User: The target is a DNA-binding transcriptional regulator of the FadR family, possibly one domain of it: MSAEGVSALQAQMTALRAIAPARSGNVFEETIECLLQIIRLGIIPPGQRFPPERELADQLGISRATLREAISELQSAGWVNVRRGRGGGTFVTKSRAEAAAGDAGSGSGVSAGARTKRIDDSPGSGFSPEEVDDTLMWRKVIEIGIAEVAAAQDLTAAQRGQLASALDASRASDMASYRRLDSQLHLTWAQMTGSPSLVRSMVESRTRANKLLERIPMIEPNLVHSHEQHRHIHEAILAGDSEAARSAMAEHLDGTAALLRGFLAAPQ
The starting binder is a nanobody: QVQLVESGGGLVQPGGRLRLSCAASGFTDDKYIVQWYRQSPGTERELVAAIYIGSGTTDYGDSVKGRFTISRDNAKTTVYLEMNSLKPEDTATYYCSAFDRYELYWGRGTQVTVSS

Structure prediction before any mutation:
């Protein structure tokens, strides 16, 4: 094979790899990553319990055996504690900071949201403009589509109750709990789609977006505005108005993106 | 077009006072937030204070609560930062910023130096 033929083959192989699935084909590894993201987002806070394994496996679209293996790995790594018997289940370990008074925990990375002013200036740890643009674009596609699809569903009374509870919790949040409860609200919208793939995509979208949003401080006026926008999205979904849900989510995400981009472009 | 012009910075002794001003122009309504940030060389940019122009709702960074006050004039075109009980740790460039839900704008900054 000539040098030109080898180069052409290498280019073809590179192109095929670029269009291969973004995730590994290993459902076990994907499940671990999803559960870690759920913990890091604070969706299940330190000391709290995951849903029963059957329900969680159904929501994630995986077998109970795969979920059990992933939970076992997370327990070995110190992210969760499995308790047996009545009142048992899978519990997120308390944060290292909270556990430092009594024990060194593995939950420090998921003691989320309280440290919004830290700027990581380690070499190679910053986000490039390309990474920011990619994250914001991906977030818009996923979350706007989720809102549109959620509004198209025939929601049960139980699902309407879940939506109302998530909205109320987010509106009652304080500065320390806001990112966690905001993420729970967005995840609840994804659950209304009935698509495990969209649920996992929302978890990833929130994880990537929250890393960027840690770069800007939360302030009361911005939170008040976000709560109003959340209400509009909620109302559109309950009304079954897919176009209104799409538009309300777009406005919410565009405003957040403008804030983030403006802060990252601040004078040095 | 939106413009933010800061003024009032300078040199002051510890325990002293300063008043910073941010003249904001080019907004079409009062539905925007004005913020003060500060940054010392080699440190993180830090939120100092924020005010929503429409309602007057305010917020403050933890390091300045009780010492600094943000306010706006009656015409809603100038935002003030009253800085009392100044400490050497308050030495920084202070930036005015505004967010109108579509863009975040920055002023050029004004220097505040607290030194004996």
């Amino acid at each position: 094979m000539s040098a030109e033929g080898v180069s052409a083959l290498q280019a073809q192989m590179t192109a095929l790899r670029a269009i291969a699935p973004a995730r590994s084909g290993n459902v076990f590894e994907e499940t671990i990553e999803c559960l870690l993201q759920i913990i890091r987002l604070g969706i299940i806070p330190p000391g709290q319990r995951f849903p029963p394994e059957r329900e969680l496996a159904d929501q994630l679209g995986i077998s109970r055996a795969t979920l059990r293996e992933a939970i076992s790995e997370l327990q070995s790594a110190g992210w969760v504690n499995v308790r047996r018997g009545r009142g048992g289940g899978t519990f997120v370990t308390k944060s290292r900071a909270e556990a430092a008074a009594g024990d060194a925990g593995s939950g420090s990375g998921v003691s989320a949201g309280a440290r919004t002013k830290r700027i990581d200036d380690s070499p190679g740890s910053g986000f490039s403009p390309e990474e920011v643009d990619d994250t914001l674009m991906w977030r818009k596609v996923i979350e706007i589509g989720i809102a549109e699809v959620a509004a198209a569903q025939d929601l049960t009374a139980a699902q309407r109750g879940q939506l109302a509870s998530a909205l109320d919790a987010s509106r009652a949040s304080d500065m320390a709990s806001y990112r966690r409860l905001d993420s729970q609200l967005h995840l609840t919208w994804a659950q209304m789609t009935g698509s495990p793939s969209l649920v996992r995509s929302m978890v990833e979208s929130r994880t990537r977006a929250n890393k960027l949003l840690e770069r800007i401080p939360m302030i009361e006026p911005n939170l008040v505005h976000s709560h109003e926008q959340h209400r509009h999205i909620h109302e559109a979904i309950l009304a079954g108005d897919s176009e209104a849900a799409r538009s309300a989510m777009a406005e919410h995400l565009d405003g957040t993106a403008a804030l983030l981009r403006g802060f990252l472009a601040a004078p040095q | 077009q939106v413009q933010l012009v800061e003024s009032g910075g300078g040199l002051v002794q510890p325990g002293g006072r300063l008043r910073l001003s941010c003249a904001a122009s080019g907004f079409t309504d009062d539905k925007y937030i004005v913020q003060w940030y500060r940054q010392s060389p080699g440190t993180e940019r830090e939120l100092v204070a924020a005010i929503y122009i429409g309602s007057g709702t305010t917020d403050y960074g933890d390091s300045v609560k009780g010492r600094f006050t943000i306010s706006r004039d009656n015409a809603k075109t100038t935002v003030y930062l009253e800085m009392n009980s100044l400490k050497p740790e308050d030495t920084a460039t202070y930036y005015c910023s505004a967010f109108d839900r579509y863009e975040l704008y920055w002023g050029r900054g004004t220097q505040v130096t607290v030194s004996s």
Where does the nanobody sit on this target?

Reply: In the predicted complex it covers a mostly greasy surface. One side is the target's Pro217 to His225, a loop running into a helix; the other is the helix around Ala258, Leu259, Gly262 and Phe263, plus the tail at Ala266 to Gln268. The binder's Ile33, Tyr52 and Asp59 face the first side, while Phe99 and Leu104 in CDR3 face the second. Arg101 meets the target's His225. Numbers simply count along each chain. All of this, structures and binding effects alike, comes from a prediction model; none of it was measured in a laboratory.

User: Take that design as the reference. The first mutant carries two edits, Ile33 to Val in CDR1 and Thr57 to Ile in CDR2. With both, is binding to the target tightened or loosened?

Reply: Tightened, by the model's estimate, so this mutant becomes the reference. Ile33 touched the target's Pro221 and Asn222; Val33 keeps only Pro221. Thr57 had little contact, whereas Ile57 rests against Glu220 and Pro221. Elsewhere, the binder's Glu46 gains a salt bridge with the target's Arg118, and Tyr95 loses Pro267. The added greasy contact at 57 may help, but the two edits aren't separated here.

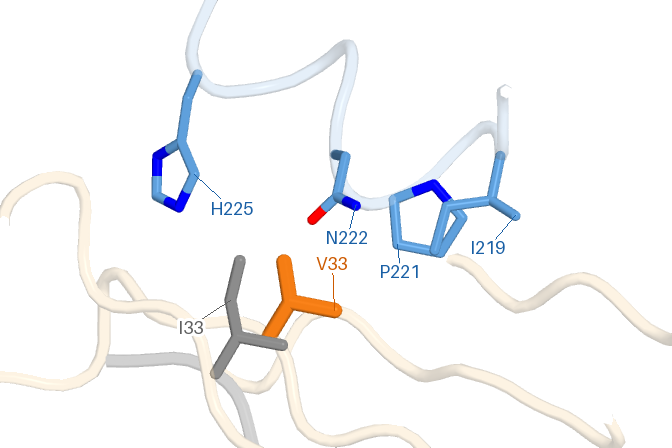
Ile33 to Val, with the target's Ile219, Pro221, Asn222 and His225; the old side chain is gray, the new one orange and the target's residues blue. Only one of the repeated predictions is pictured each time, with dashes for its possible hydrogen bonds; some don't hold up in repeat predictions, and the text doesn't count them.

User: Now Arg101 to Tyr, in CDR3. Is it harmful or helpful?

Reply: Helpful, according to the prediction, and it is carried forward. Arg101 touched only the target's His225. Tyr101 keeps that contact and adds Asn222, with a hydrogen bond. A tyrosine offers both an aromatic face and a polar hydroxyl, which plausibly suits this pair. There are costs: Leu47 gives up its contacts with the target's Lys117, and Tyr52 no longer reaches Val224.

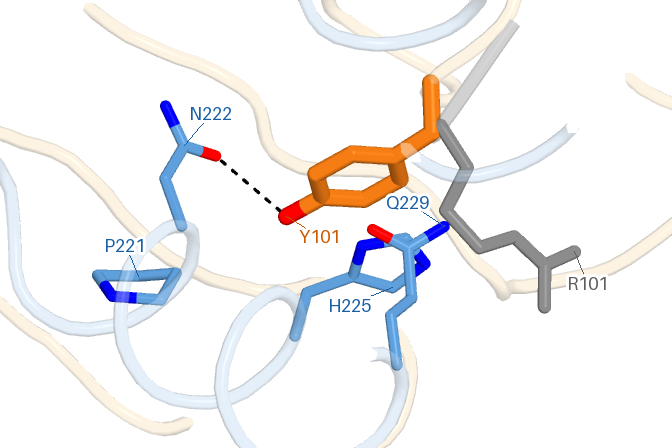
Arg101 to Tyr, with the target's Pro221, Asn222, His225 and Gln229.

User: Tyr52 in CDR2 lies against the target's Pro221. Is the Tyr52 to Ser variant predicted to bind the target more strongly?

Reply: Yes, it is predicted to bind more strongly, and it becomes the reference. Ser52 still touches Pro221 despite being much smaller. Neighboring Ile57 gains the target's Val224, perhaps because the smaller side chain leaves it room. Yet Tyr101 loses its contact and hydrogen bond with Asn222, so the contacts don't fully account for the gain.

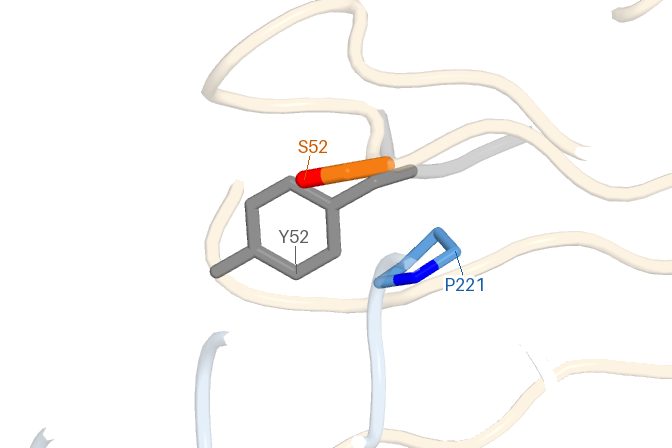
Tyr52 to Ser, with the target's Pro221.

User: Next, a CDR3 pair: Tyr102 to Asn and Leu104 to Val. With these edits, is binding tightened or loosened?

Reply: Loosened, the model suggests, so the reference stays. Tyr102 only grazed the target's Glu251 and Ala258; Asn102 grazes Ala258 alone. Val104 touches the same three residues as Leu104 did: Leu259, Gly262 and Phe263. Valine is smaller, so it may fill that greasy patch less well, but this pair can't say which edit does the harm.

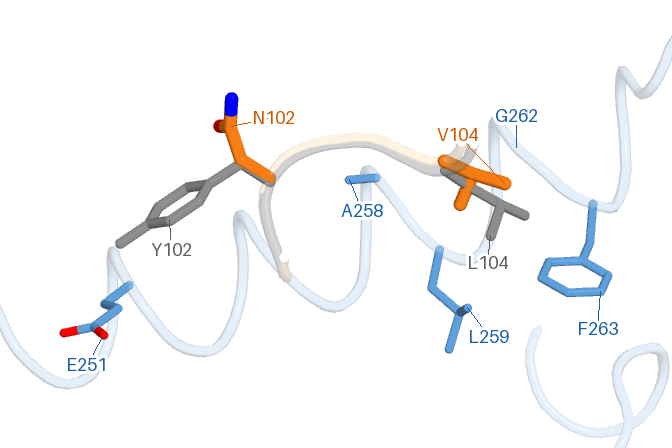
Tyr102 to Asn and Leu104 to Val, with the target's Glu251, Ala258, Leu259, Gly262 and Phe263.

User: Then take Leu104 to Val by itself. Harmful or helpful?

Reply: Harmful, on the computed ranking, and it is not kept. The list of contacts is unchanged, with Leu259, Gly262 and Phe263 all still touched. So the edit is unfavorable without any help from position 102. The likeliest reason is lost bulk: valine has less greasy surface to offer the same neighbors.

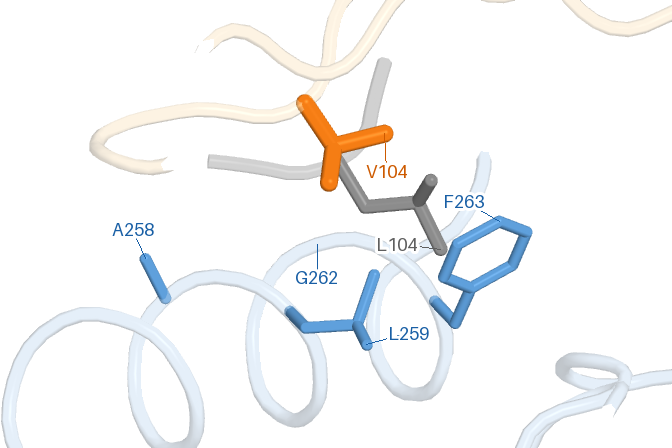
Leu104 to Val, with the target's Ala258, Leu259, Gly262 and Phe263.

User: Asp59, in CDR2, hydrogen-bonds to the backbone of the target's Glu220. Is the Asp59 to Val variant predicted to bind more strongly?

Reply: No, it is predicted to bind far more weakly, and the reference stands. Val59 cannot make a side-chain hydrogen bond, and it merely grazes Ile219, Glu220 and Pro221. Ile57 also loses all its contacts, with Glu220, Pro221 and Val224. Tyr101 regains Asn222, which evidently doesn't compensate. Losing the polar anchor probably matters most.

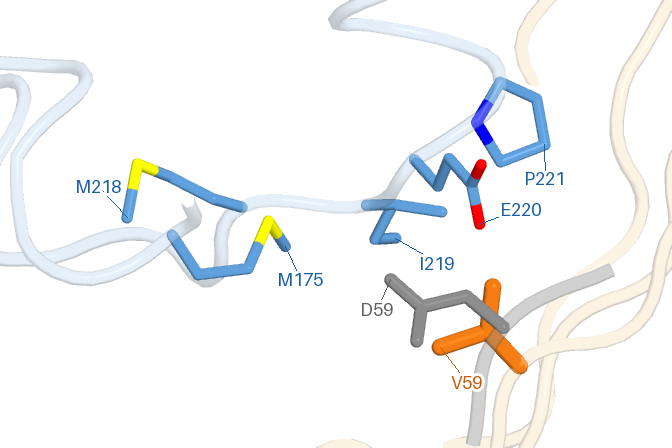
Asp59 to Val, with the target's Met175, Met218, Ile219, Glu220 and Pro221.

User: Glu103 in CDR3 sits at the edge, near the target's Ala258. With Glu103 to Arg, is binding tightened or loosened?

Reply: Seemingly neither; the predicted binding is about the same, and the edit isn't adopted. Both side chains only graze Ala258. Reversing the charge changes little, presumably because no charged partner is in contact with this position.

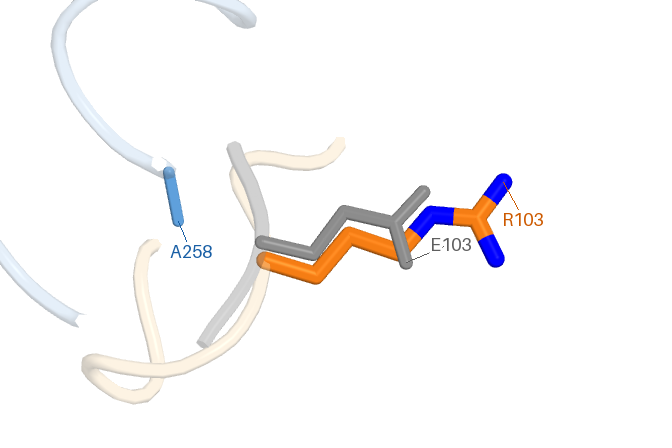
Glu103 to Arg, with the target's Ala258.

User: Phe99, also in CDR3, lies on the target's Ala258 and Leu259. Is Phe99 to Leu harmful or helpful?

Reply: Harmful, by a large margin in the predictions, so Phe99 stays. Leu99 still touches Ala258 and Leu259, so greasy contact alone isn't enough. What goes is the aromatic ring, which may cover this helix better than leucine's smaller side chain. Leu47 also loses its contact with the target's Pro217.

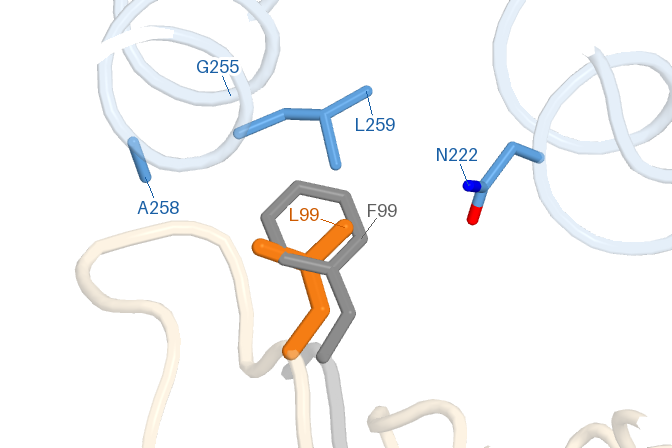
Phe99 to Leu, with the target's Asn222, Gly255, Ala258 and Leu259.

User: What about Glu103 to Arg together with Leu104 to Val? Is that variant predicted to bind more strongly?

Reply: No, it is predicted to bind more weakly, and the reference is unchanged. Arg103 again only brushes Ala258. Val104 keeps Leu259 and Gly262 but loses Phe263. That fits the result for Leu104 to Val alone, and the arginine, which is neutral by itself, doesn't rescue it.

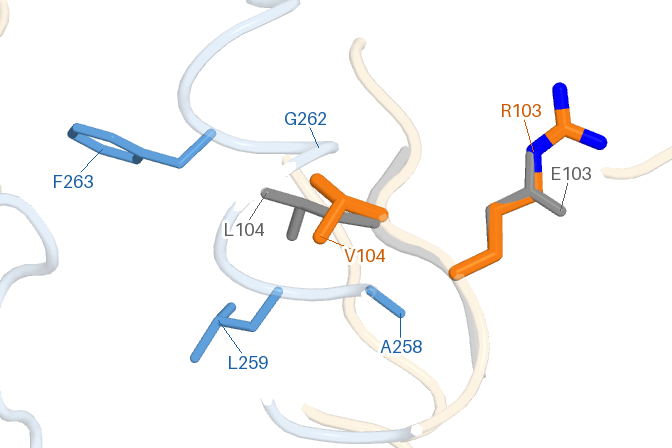
Glu103 to Arg and Leu104 to Val, with the target's Ala258, Leu259, Gly262 and Phe263.

User: Ala50, in CDR2, has only slight contact with the target's Ile219. With Ala50 to Met, is binding tightened or loosened?

Reply: Loosened, and severely, in the model's ranking; alanine is retained. Met50 does reach Pro221, but the whole binder shifts in its predicted placement. Ser52 loses Pro221, and Ile57 loses both Glu220 and Pro221, while Tyr101 picks up Asn222. The longer side chain is probably too big for this spot, displacing better contacts than it makes.

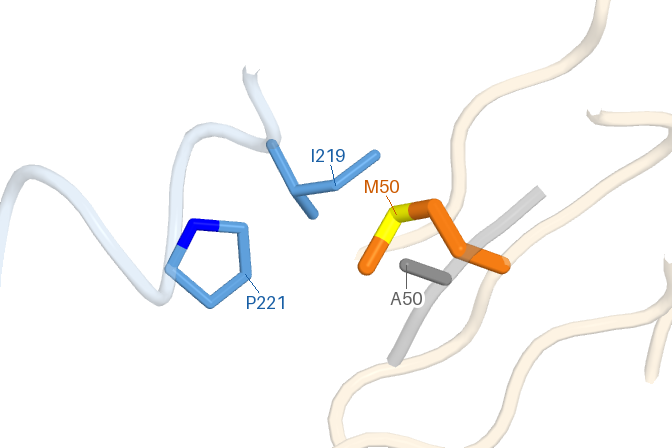
Ala50 to Met, with the target's Ile219 and Pro221.

User: Back to Phe99, this time Phe99 to Tyr. Harmful or helpful?

Reply: Neither, as far as the prediction shows, so the reference keeps its phenylalanine. Tyr99 holds Leu259, trades Ala258 for Asn222, and adds a hydrogen bond to the backbone of the target's Gly255. Unlike leucine, tyrosine preserves the aromatic ring, which may be why it is tolerated. The extra hydrogen bond brings no visible gain.

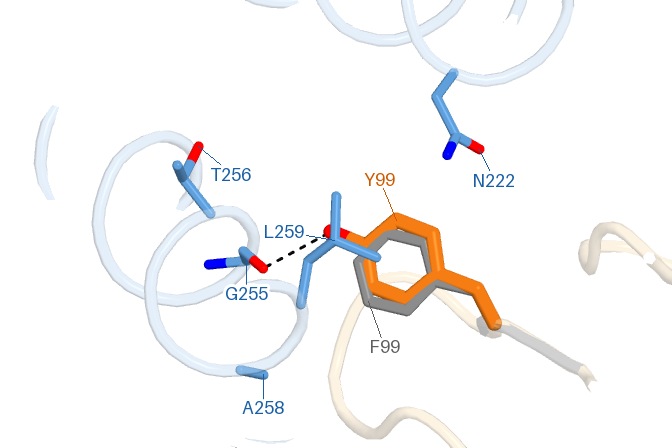
Phe99 to Tyr, with the target's Asn222, Gly255, Thr256, Ala258 and Leu259.

User: Now Ser97 to Thr along with Glu103 to Arg, both in CDR3. Is this variant predicted to bind more strongly?

Reply: No, it is predicted to be comparable, and it isn't taken up. Residue 97 has no steady contact with the target as either serine or threonine, and Arg103 still only grazes Ala258. With so little changed at the interface, a flat result is unsurprising.

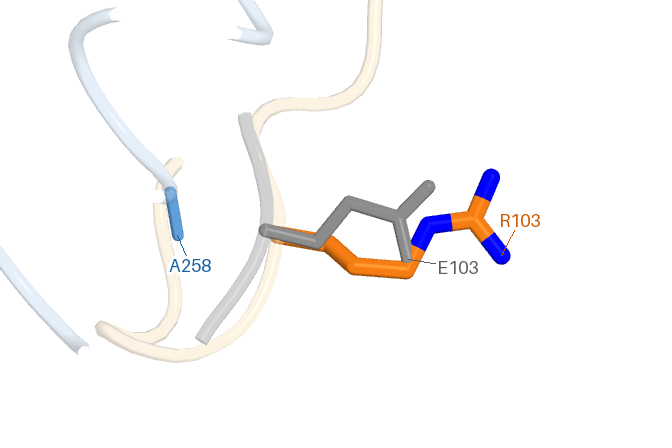
Glu103 to Arg, with the target's Ala258.

User: And Glu103 to Ile? Is binding tightened or loosened?

Reply: Loosened, the predictions indicate, and glutamate remains. Ile103 makes the same slight contact with Ala258, so the contacts don't explain the drop. Glutamate and arginine, both charged, rank about equally here, so the position may prefer a water-friendly side chain to a greasy one.

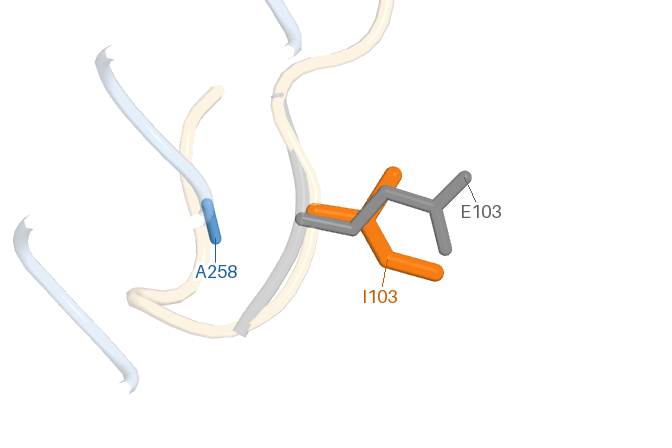
Glu103 to Ile, with the target's Ala258.

User: Consider Asp59 to Tyr with Tyr101 to Gln. Harmful or helpful?

Reply: Harmful, and strongly so by prediction; neither edit is kept. Tyr59 rests on Ile219 and Pro221 but lacks aspartate's hydrogen bond to the Glu220 backbone. Gln101 still touches His225. Ser52 loses Pro221, and Ile57 loses Val224. The missing hydrogen bond echoes Asp59 to Val, though the share due to Gln101 is unknown.

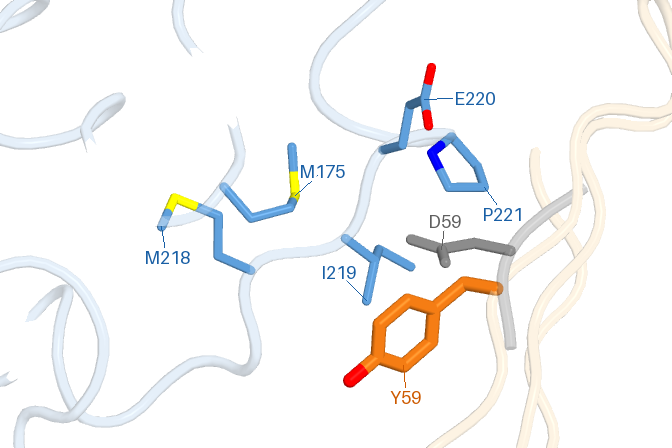
Asp59 to Tyr, with the target's Met175, Met218, Ile219, Glu220 and Pro221.

User: Gln35, in CDR1, touches the target's Ile219. Is a variant with Gln35 to Ile and Ile57 to Met predicted to bind more strongly?

Reply: No, it is predicted to be about equal, so the reference holds. Ile35 still meets Ile219, and Met57 keeps Glu220, Pro221 and Val224. Both new side chains are greasy and suit those neighbors. Asp59 now has its negative charge close to that of Glu220, a possible cost. Opposing effects of the two edits could be hidden in the pair.

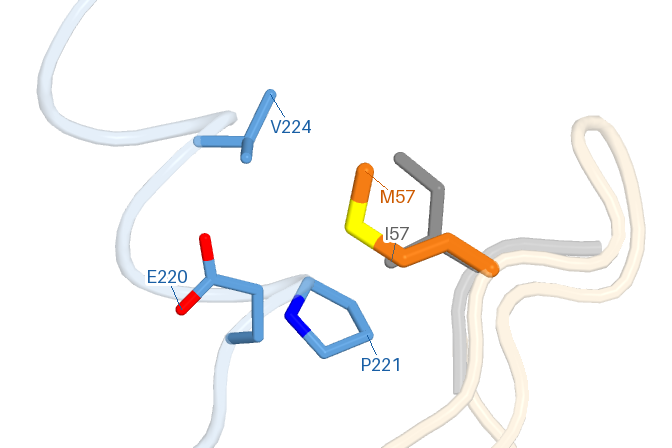
Ile57 to Met, with the target's Glu220, Pro221 and Val224.

User: Next, Val33 to Ala and Leu104 to Met. With both, is binding tightened or loosened?

Reply: Loosened, in the model's view, and the reference survives. Ala33 still touches Pro221, and Met104 still touches Leu259, Gly262 and Phe263. Tyr102 even gains a hydrogen bond to the target's Glu251, and Tyr101 gains Asn222. Against that, Ile57 loses Pro221, and Asp59 again sits near the like charge of Glu220. Alanine's smaller greasy surface may contribute, but the edits aren't separated.

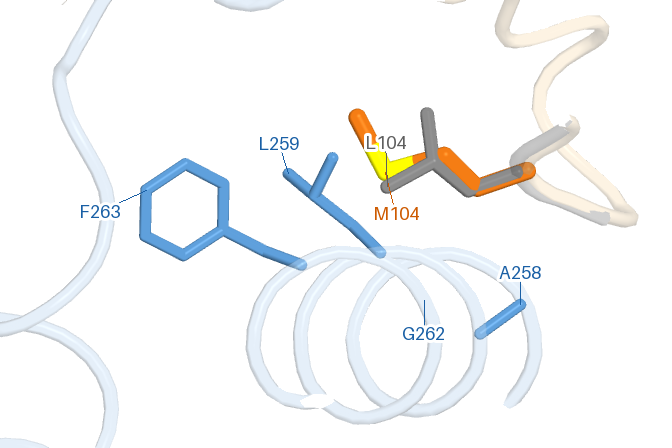
Leu104 to Met, with the target's Ala258, Leu259, Gly262 and Phe263.

User: And Ser52 to Val with Tyr102 to Trp? Harmful or helpful?

Reply: Harmful, to a large degree in the predictions, so both edits are dropped. Val52 keeps Pro221, and Trp102 only grazes Glu251 and Ala258, as Tyr102 did. The striking change is next door: Ile57 loses Glu220, Pro221 and Val224. Valine's extra bulk at 52 may crowd it, but the pair leaves that unproven.

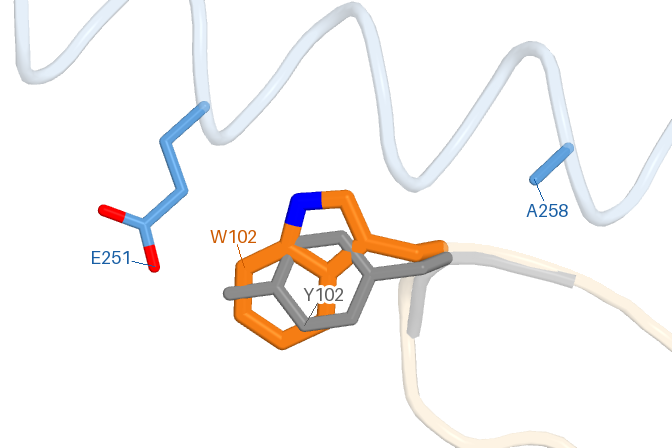
Tyr102 to Trp, with the target's Glu251 and Ala258.

User: Which design is the best of all these, then?

Reply: The reference set by Tyr52 to Ser. It carries Ile33 to Val, Tyr52 to Ser, Thr57 to Ile and Arg101 to Tyr, and is predicted to bind far more strongly than the start. Its sequence: QVQLVESGGGLVQPGGRLRLSCAASGFTDDKYVVQWYRQSPGTERELVAAISIGSGITDYGDSVKGRFTISRDNAKTTVYLEMNSLKPEDTATYYCSAFDYYELYWGRGTQVTVSS

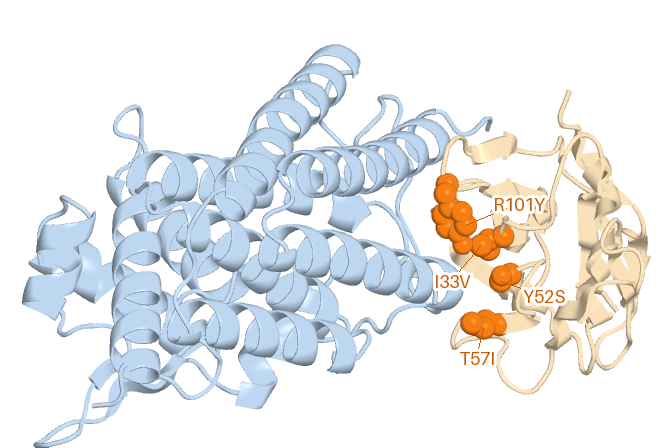
The whole final complex, with the target pale blue, the binder pale orange and the side chains that differ from the start shown as orange spheres.

User: So what does this target want from a binder?

Reply: The predictions favor a greasy core with one firm polar anchor. Position 59 should be aspartate, bonded to the Glu220 backbone; both replacements tried rank far worse, one of them in a pair. Position 99 wants an aromatic ring against the Leu259 helix, phenylalanine or tyrosine but not leucine. Position 104 favors leucine: valine is worse alone, and methionine is worse in a pair.

In CDR2, a greasy side chain at 57, isoleucine or perhaps methionine, suits Pro221 and Val224. Its neighbors should stay small: serine beats tyrosine at 52, and methionine at 50 is best avoided. Tyrosine at 101 beats arginine beside His225, though its Asn222 contact also appears in several weaker mutants, so that contact is no guide by itself. Valine at 33 sits well on Pro221, but its own contribution is unresolved. At the edge, 103 accepts either charge and disfavors isoleucine.